# Substitutions in a nanobody directed at TonB

A tyrosine on a helix was the distinctive residue of this site on the energy transducer TonB from Telluribacter, and a 121-residue nanobody was modelled against it. All structures and changes in binding came from computation, with nothing measured.

Target: MKRQLMLLLALAGLWTMAGTPAAYAQSEEKIYTEVDKSPEFPGGVRAMYEYLARNIQYPTMAARNKVQGKVMTTFVVGEDGTIRDITVKSGVNKEVDQEAVRVIKRMPKWVPGELQGQRVAVQYNLPINFQVE

Starting nanobody: QVQLQESGGGVVGPGGSLRLACAFSGRITSNSNIAWFRQTPGEERDFVAAIYDINDATSYGDFVEGRFTITRDNAKNTVNLQMNFLKPEDTADYYCAAFNVGALKRLYRYWGQGTQVTVSS

Co-folded model of the target and the binder:
Amino acid sequence: MKRQLMLLLALAGLWTMAGTPAAYAQSEEKIYTEVDKSPEFPGGVRAMYEYLARNIQYPTMAARNKVQGKVMTTFVVGEDGTIRDITVKSGVNKEVDQEAVRVIKRMPKWVPGELQGQRVAVQYNLPINFQVE
Amino acid sequence: QVQLQESGGGVVGPGGSLRLACAFSGRITSNSNIAWFRQTPGEERDFVAAIYDINDATSYGDFVEGRFTITRDNAKNTVNLQMNFLKPEDTADYYCAAFNVGALKRLYRYWGQGTQVTVSS
């Protein structure tokens, strides 16, 4: 009698269903707003402003119509320095807000924030002031 | 139209202190990014310090080594540079400059006329 074939394949296959994939796939990441060391653009705040100045492309119609103001952005700097979850908390208009988001998306990896000596994901607020010259 | 004006330069002995002021007006507001540079004859302009519109974040040139402090005084429309422990190598013309994000291709569009700092040996 070949009992080994019928029992091993049927029972072994159910191991992978024991809640493992769904439970682990839904693990929650802690995102901090207060930390010991804030995340930082590589080269510091000066390098960040130089990046913004060089890379912002003022939307043509916004510049022509003298649309200006402060775009209040927020994003997450991950434990690995990657930027994600970019949103506009308070905007100017569609074109200007899209340009603020575009330039943030293209940033290099940041230096991550730290809490109690550990790298953590941090929510960062970045105001970008668009002023027509 | 005058937009940036430096003051507070002068002559001091080694180890002395000076406080420079950069008065701003016109297109330059309390939301502007303002920096100090210095220049000696025959040399390129050196970055000294900057204060930014993100919560008055600051940056300093490496040679400052904690001796200078940049601050903003919105009541007086000034950005000030407190310089302590001055050395002869700090002798230079000091300039303030301003920019806003999205200002075309020029990073620092607005410049003051400068104020001389002399640290006598």

Residues were numbered sequentially along each chain, without an antibody scheme. That tyrosine, target Tyr49, initially met all three binding loops (CDR1, CDR2 and CDR3). Each candidate was made from, and compared with, the current lead, at first the starting nanobody.

## Asn33Ile/Tyr52Phe/Ile54Leu

The modelled interaction became far weaker with Asn33Ile/Tyr52Phe/Ile54Leu. All three original residues had packed against target Tyr49, with Tyr52 also reaching target Val45 and Arg46, and Ile54 target Leu126 and Pro127. No reliable pose emerged, and the effect could not be assigned to one substitution.

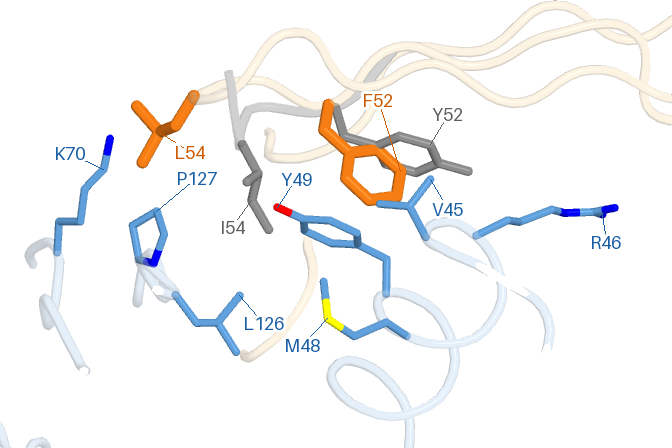
Tyr52Phe and Ile54Leu overlaid on the earlier pose near target Val45, Tyr49 and Leu126, with old side chains gray, new ones orange and target residues blue. Only one of the repeated predictions is pictured each time, with dashes for its possible hydrogen bonds; the discussion ignores those that don't recur across predictions.

## Asn33Leu

Asn33Leu was predicted to bind much worse. In CDR1, asparagine had rested against target Tyr49, whereas the leucine candidate could not be placed with confidence. Although the two are similar in size, this position may have needed the polar amide.

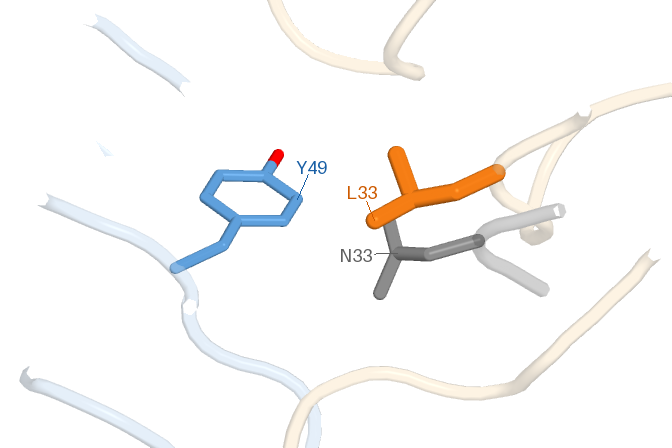
Asn33Leu beside target Tyr49.

## Ser59Leu

The calculation strongly disfavored Ser59Leu. This CDR2 serine had only grazed target Val45 and Arg46, and leucine left the binding mode uncertain. A hydrophobic group perhaps suited the arginine poorly, though such faint contacts hardly explained the loss.

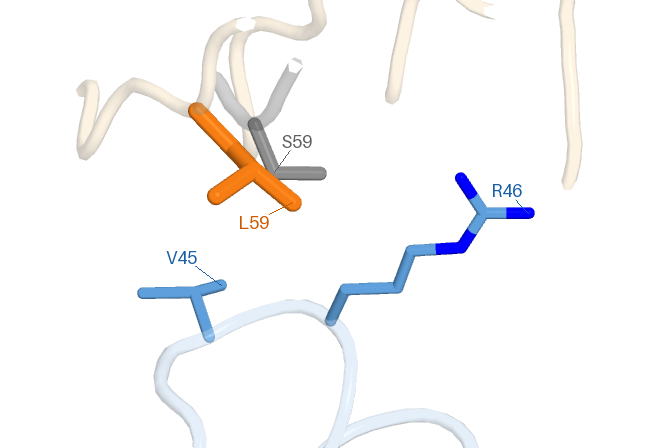
Ser59Leu near target Val45 and Arg46.

## Tyr52Arg

Tyr52Arg was expected to reduce affinity sharply and yielded no dependable pose. The CDR2 ring had lain across target Val45, Arg46 and Tyr49. Arginine plausibly sacrificed that broad packing while bringing a positive charge near another.

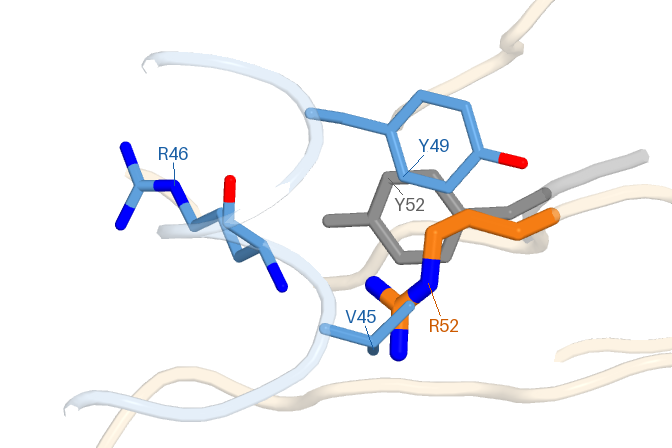
Tyr52Arg overlaid on the earlier pose beside target Val45, Arg46 and Tyr49.

## Tyr52Phe/Phe99Arg/Arg109Ile

Together, Tyr52Phe/Phe99Arg/Arg109Ile were predicted to destabilize the complex severely. They removed the Tyr52 hydroxyl, put a charge where CDR3 Phe99 had packed on target Tyr49, and eliminated the Arg109 side chain that formed a salt bridge with target Glu133. Without a credible pose, their effects remained inseparable.

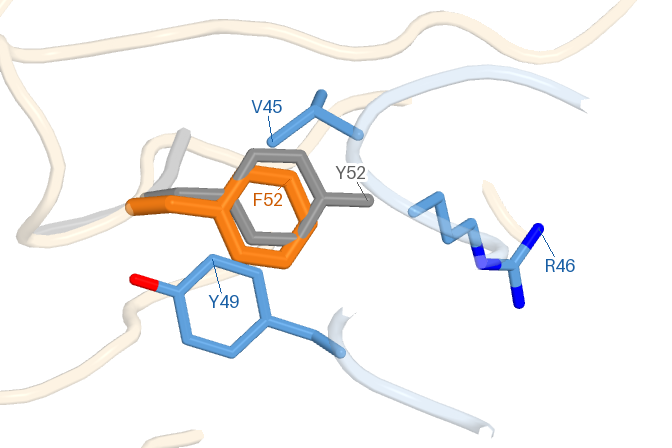
Tyr52Phe beside target Val45, Arg46 and Tyr49.

## Tyr52Arg/Ile54Val/Ser59Phe

Tyr52Arg/Ile54Val/Ser59Phe made the modelled interaction much weaker, leaving no trustworthy arrangement. These CDR2 positions had faced the target's Val45–Tyr49 helix and, through Ile54, its Leu126 and Pro127. Because Tyr52Arg alone had been similarly damaging, little could be inferred about the other substitutions.

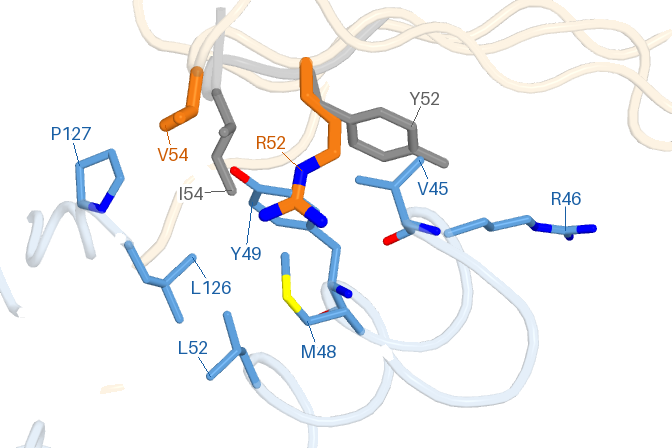
Tyr52Arg and Ile54Val overlaid on the earlier pose near target Arg46, Tyr49, Leu126 and Pro127.

## Ile54Val

On its own, Ile54Val was predicted to bind better, and it became the current lead. Valine kept isoleucine's contacts with target Tyr49, Leu126 and Pro127 and added target Tyr124. Binder Asp53 exchanged its hydrogen bond to target Tyr49 for a salt bridge with target Lys70, to which binder Asn31 now hydrogen-bonded. The shorter side chain may have let CDR2 settle closer to the target's strands.

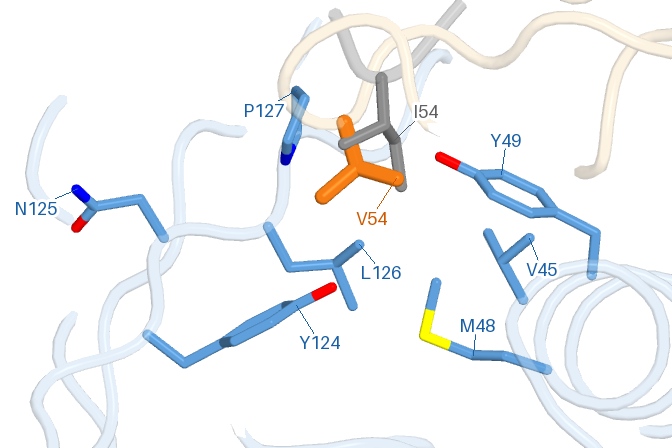
Ile54Val among target Tyr49, Tyr124, Leu126 and Pro127.

## Leu104Phe

Leu104Phe left predicted affinity essentially unchanged and was not retained. The CDR3 leucine had lacked a steady partner; phenylalanine packed on target Glu133, while binder Val101 reached target Ile128. An aromatic ring against a charged terminal residue probably offered little.

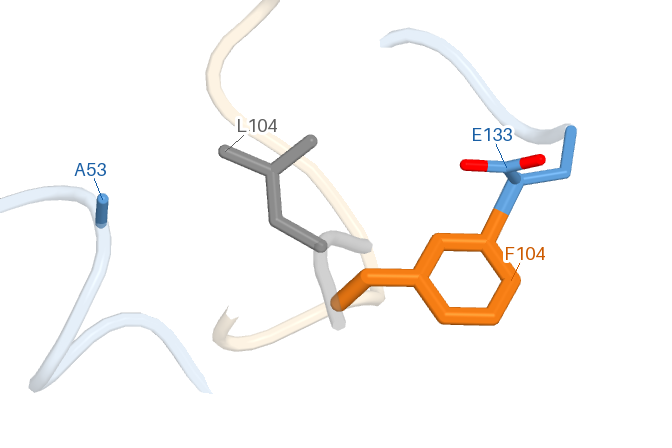
Leu104Phe near target Ala53 and Glu133.

## Ala103Glu

The calculation disfavored Ala103Glu. In the current lead, this CDR3 alanine packed on target Tyr58, but glutamate lost that contact and merely brushed target Gln131 and Val132. A longer, charged side chain apparently found no compensating partner.

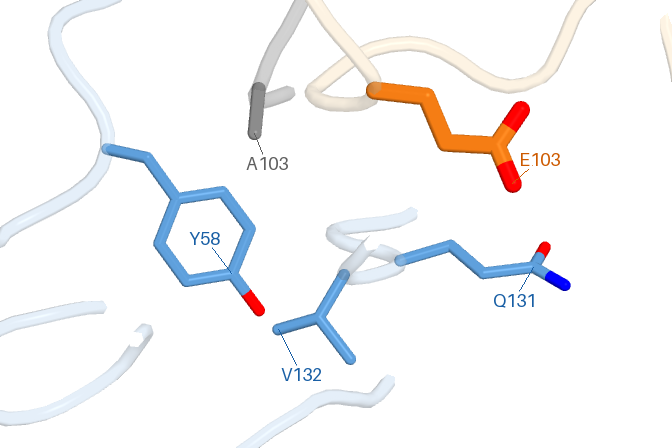
Ala103Glu near target Tyr58, Gln131 and Val132.

## Asp53Val

A large drop in affinity was expected from Asp53Val, for which no pose was convincing. Valine could not replace the CDR2 aspartate's salt bridge with target Lys70, suggesting that this charge pair helped anchor the loop.

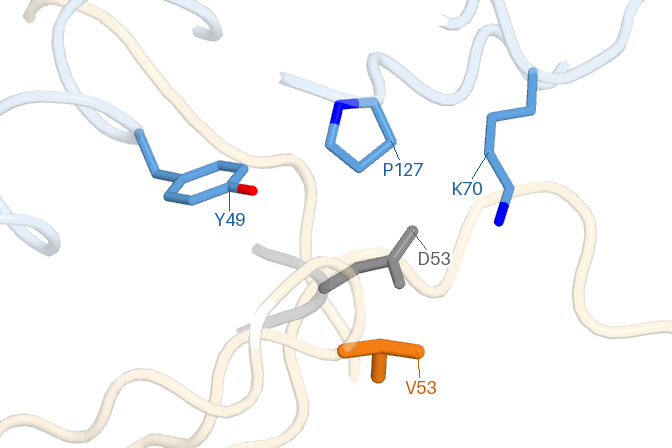
Asp53Val overlaid on the earlier pose near target Tyr49, Lys70 and Pro127.

## Arg27Thr/Asn33Met/Val101Ile

Arg27Thr/Asn33Met/Val101Ile was predicted to bind far worse and gave no reliable structure. Arg27 in CDR1 had hydrogen-bonded to the backbone of target Val132, while Asn33 and Val101 had packed on target Tyr49 and Ile56, respectively. The result echoed earlier hydrophobic replacements of Asn33, although any of the three could have contributed.

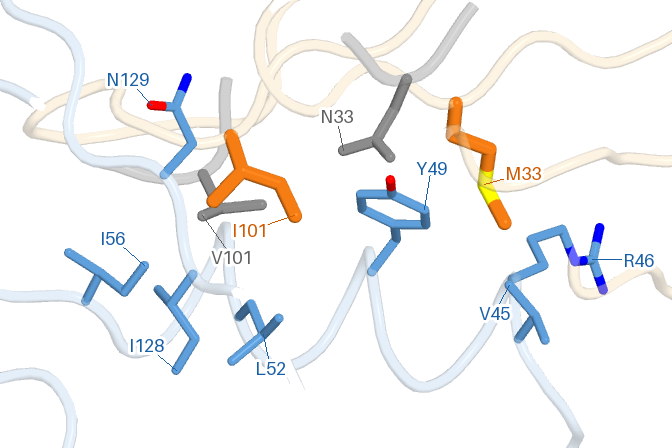
Asn33Met and Val101Ile near target Tyr49, Leu52 and Ile56.

## Ser59Glu

The calculation was indifferent to Ser59Glu, so serine stayed. Glutamate turned a glancing contact into packing against target Arg46, though without a salt bridge. Binder Val101 gained target Ile128 while binder Ala57 lost target Val45, changes that may have cancelled.

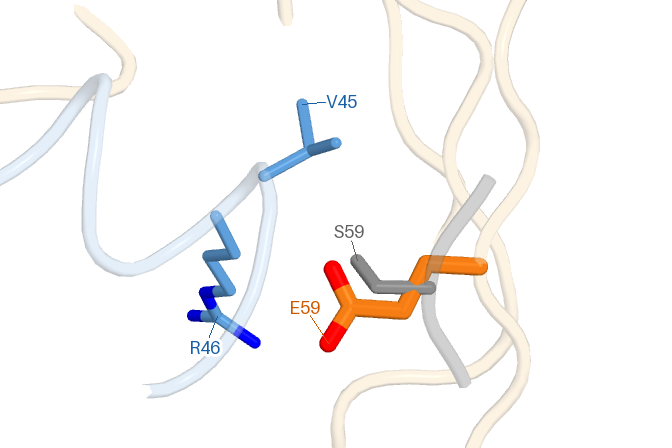
Ser59Glu beside target Val45 and Arg46.

## Ser59Gln

With Ser59Gln, the modelled interaction got weaker. Glutamine also packed on target Arg46 and cost binder Ala57 its contact with target Val45. Binder Leu107 gained target Tyr49, but binder Asn31 lost its hold on target Lys70. Larger residues at 59 may have disturbed the fit, with only glutamate's charge compensating.

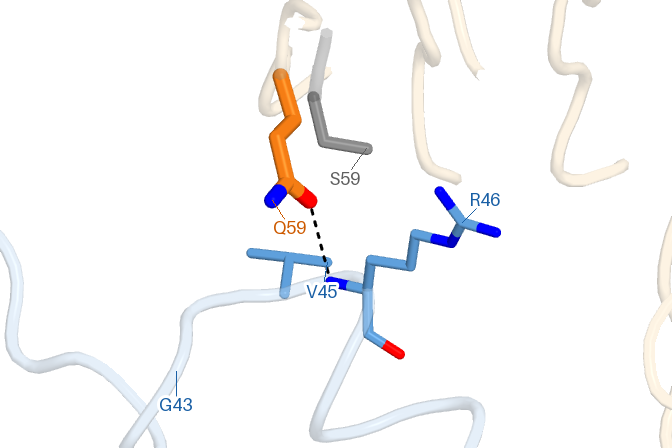
Ser59Gln near target Gly43, Val45 and Arg46.

## Phe99Leu

Phe99Leu was predicted to stabilize the complex and joined Val54 in the current lead. Leucine preserved the packing on target Tyr49 and added target Ala53, while binder Leu107 reached target Arg54. The gain came despite binder Val54 losing target Leu126 and binder Asn100 losing contacts with target Gln131. A smaller aliphatic group perhaps fitted the helix more closely.

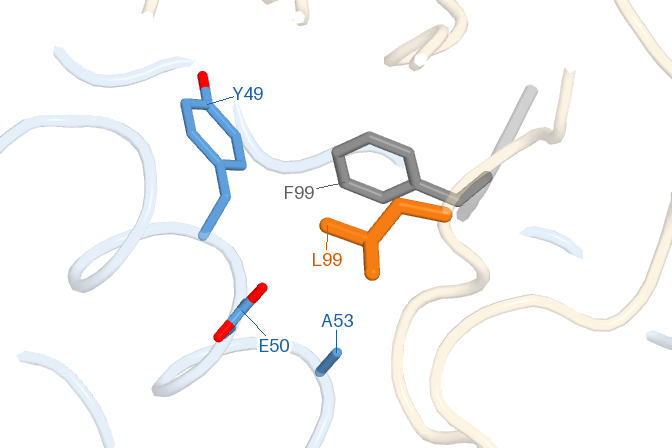
Phe99Leu against target Tyr49, Glu50 and Ala53.

## Gly102Ser/Ala103Gly/Leu107Gly

The CDR3 combination Gly102Ser/Ala103Gly/Leu107Gly was expected to enhance affinity and was carried forward. Gly102 had only skimmed the target's helix; in a shifted pose, serine packed on target Tyr58 and Phe130 and hydrogen-bonded to the backbone of target Asn129 and Gln131. Position 103 remained marginal, and Gly107 gave up leucine's packing on target Glu50 and Arg54.

Binder Leu104 formed a main-chain hydrogen bond with target Val132, while binder Arg27 and Asn31 lost hydrogen bonds to the target. The glycines may have freed CDR3 to follow the target's C-terminal segment, but no substitution could be credited individually.

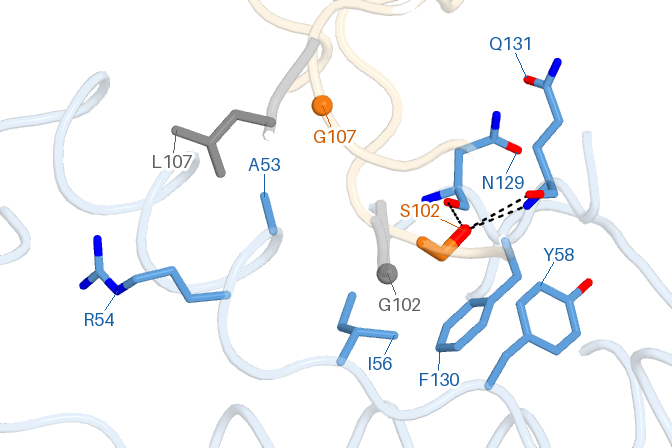
Gly102Ser and Leu107Gly near target Arg54, Tyr58, Asn129, Phe130 and Gln131.

## Ser102Asn

Ser102Asn was predicted to destabilize the complex greatly. Asparagine kept the contacts with target Tyr58 and Gln131 but lost those with target Phe130 and Asn129. Binder Asn100 and Leu104 also lost hydrogen bonds to the target backbone, suggesting that the larger amide pushed the loop out of register.

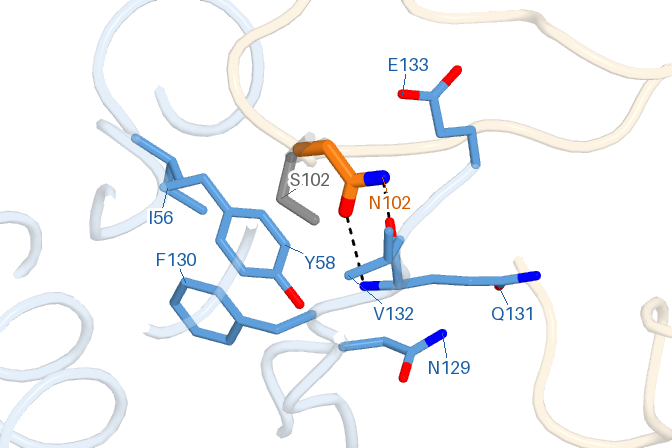
Ser102Asn among target Tyr58, Asn129, Phe130, Gln131 and Val132.

## The resulting design and the needs of the site

The best design carried Ile54Val/Phe99Leu/Gly102Ser/Ala103Gly/Leu107Gly. It was predicted to bind far better than the starting nanobody, through a confidently modelled interface.

Final nanobody: QVQLQESGGGVVGPGGSLRLACAFSGRITSNSNIAWFRQTPGEERDFVAAIYDVNDATSYGDFVEGRFTITRDNAKNTVNLQMNFLKPEDTADYYCAALNVSGLKRGYRYWGQGTQVTVSS

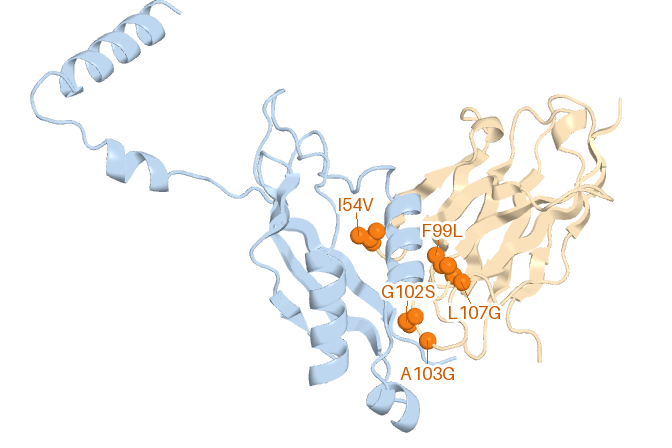
The whole final complex, with the target pale blue, the binder pale orange and side chains that differ from the start as orange spheres.

The predictions favored surrounding target Tyr49 with binder Asn33, an aromatic Tyr52 and compact aliphatic residues at 54, 99 and 101. Binder Val54 linked that tyrosine to the target's Tyr124–Pro127 strand, and binder Asp53 supplied a negative charge for target Lys70. Along target Asn129–Glu133, they favored hydrogen bonds to the backbone, with a small polar serine at binder position 102, introduced alongside glycines at 103 and 107.

The calculations argued against hydrophobic replacements for binder Asn33 or Asp53, arginine at 52, leucine or glutamine at 59, asparagine at 102 and glutamate at 103. Overall, they favored close-fitting side chains and well-placed polar groups over added bulk.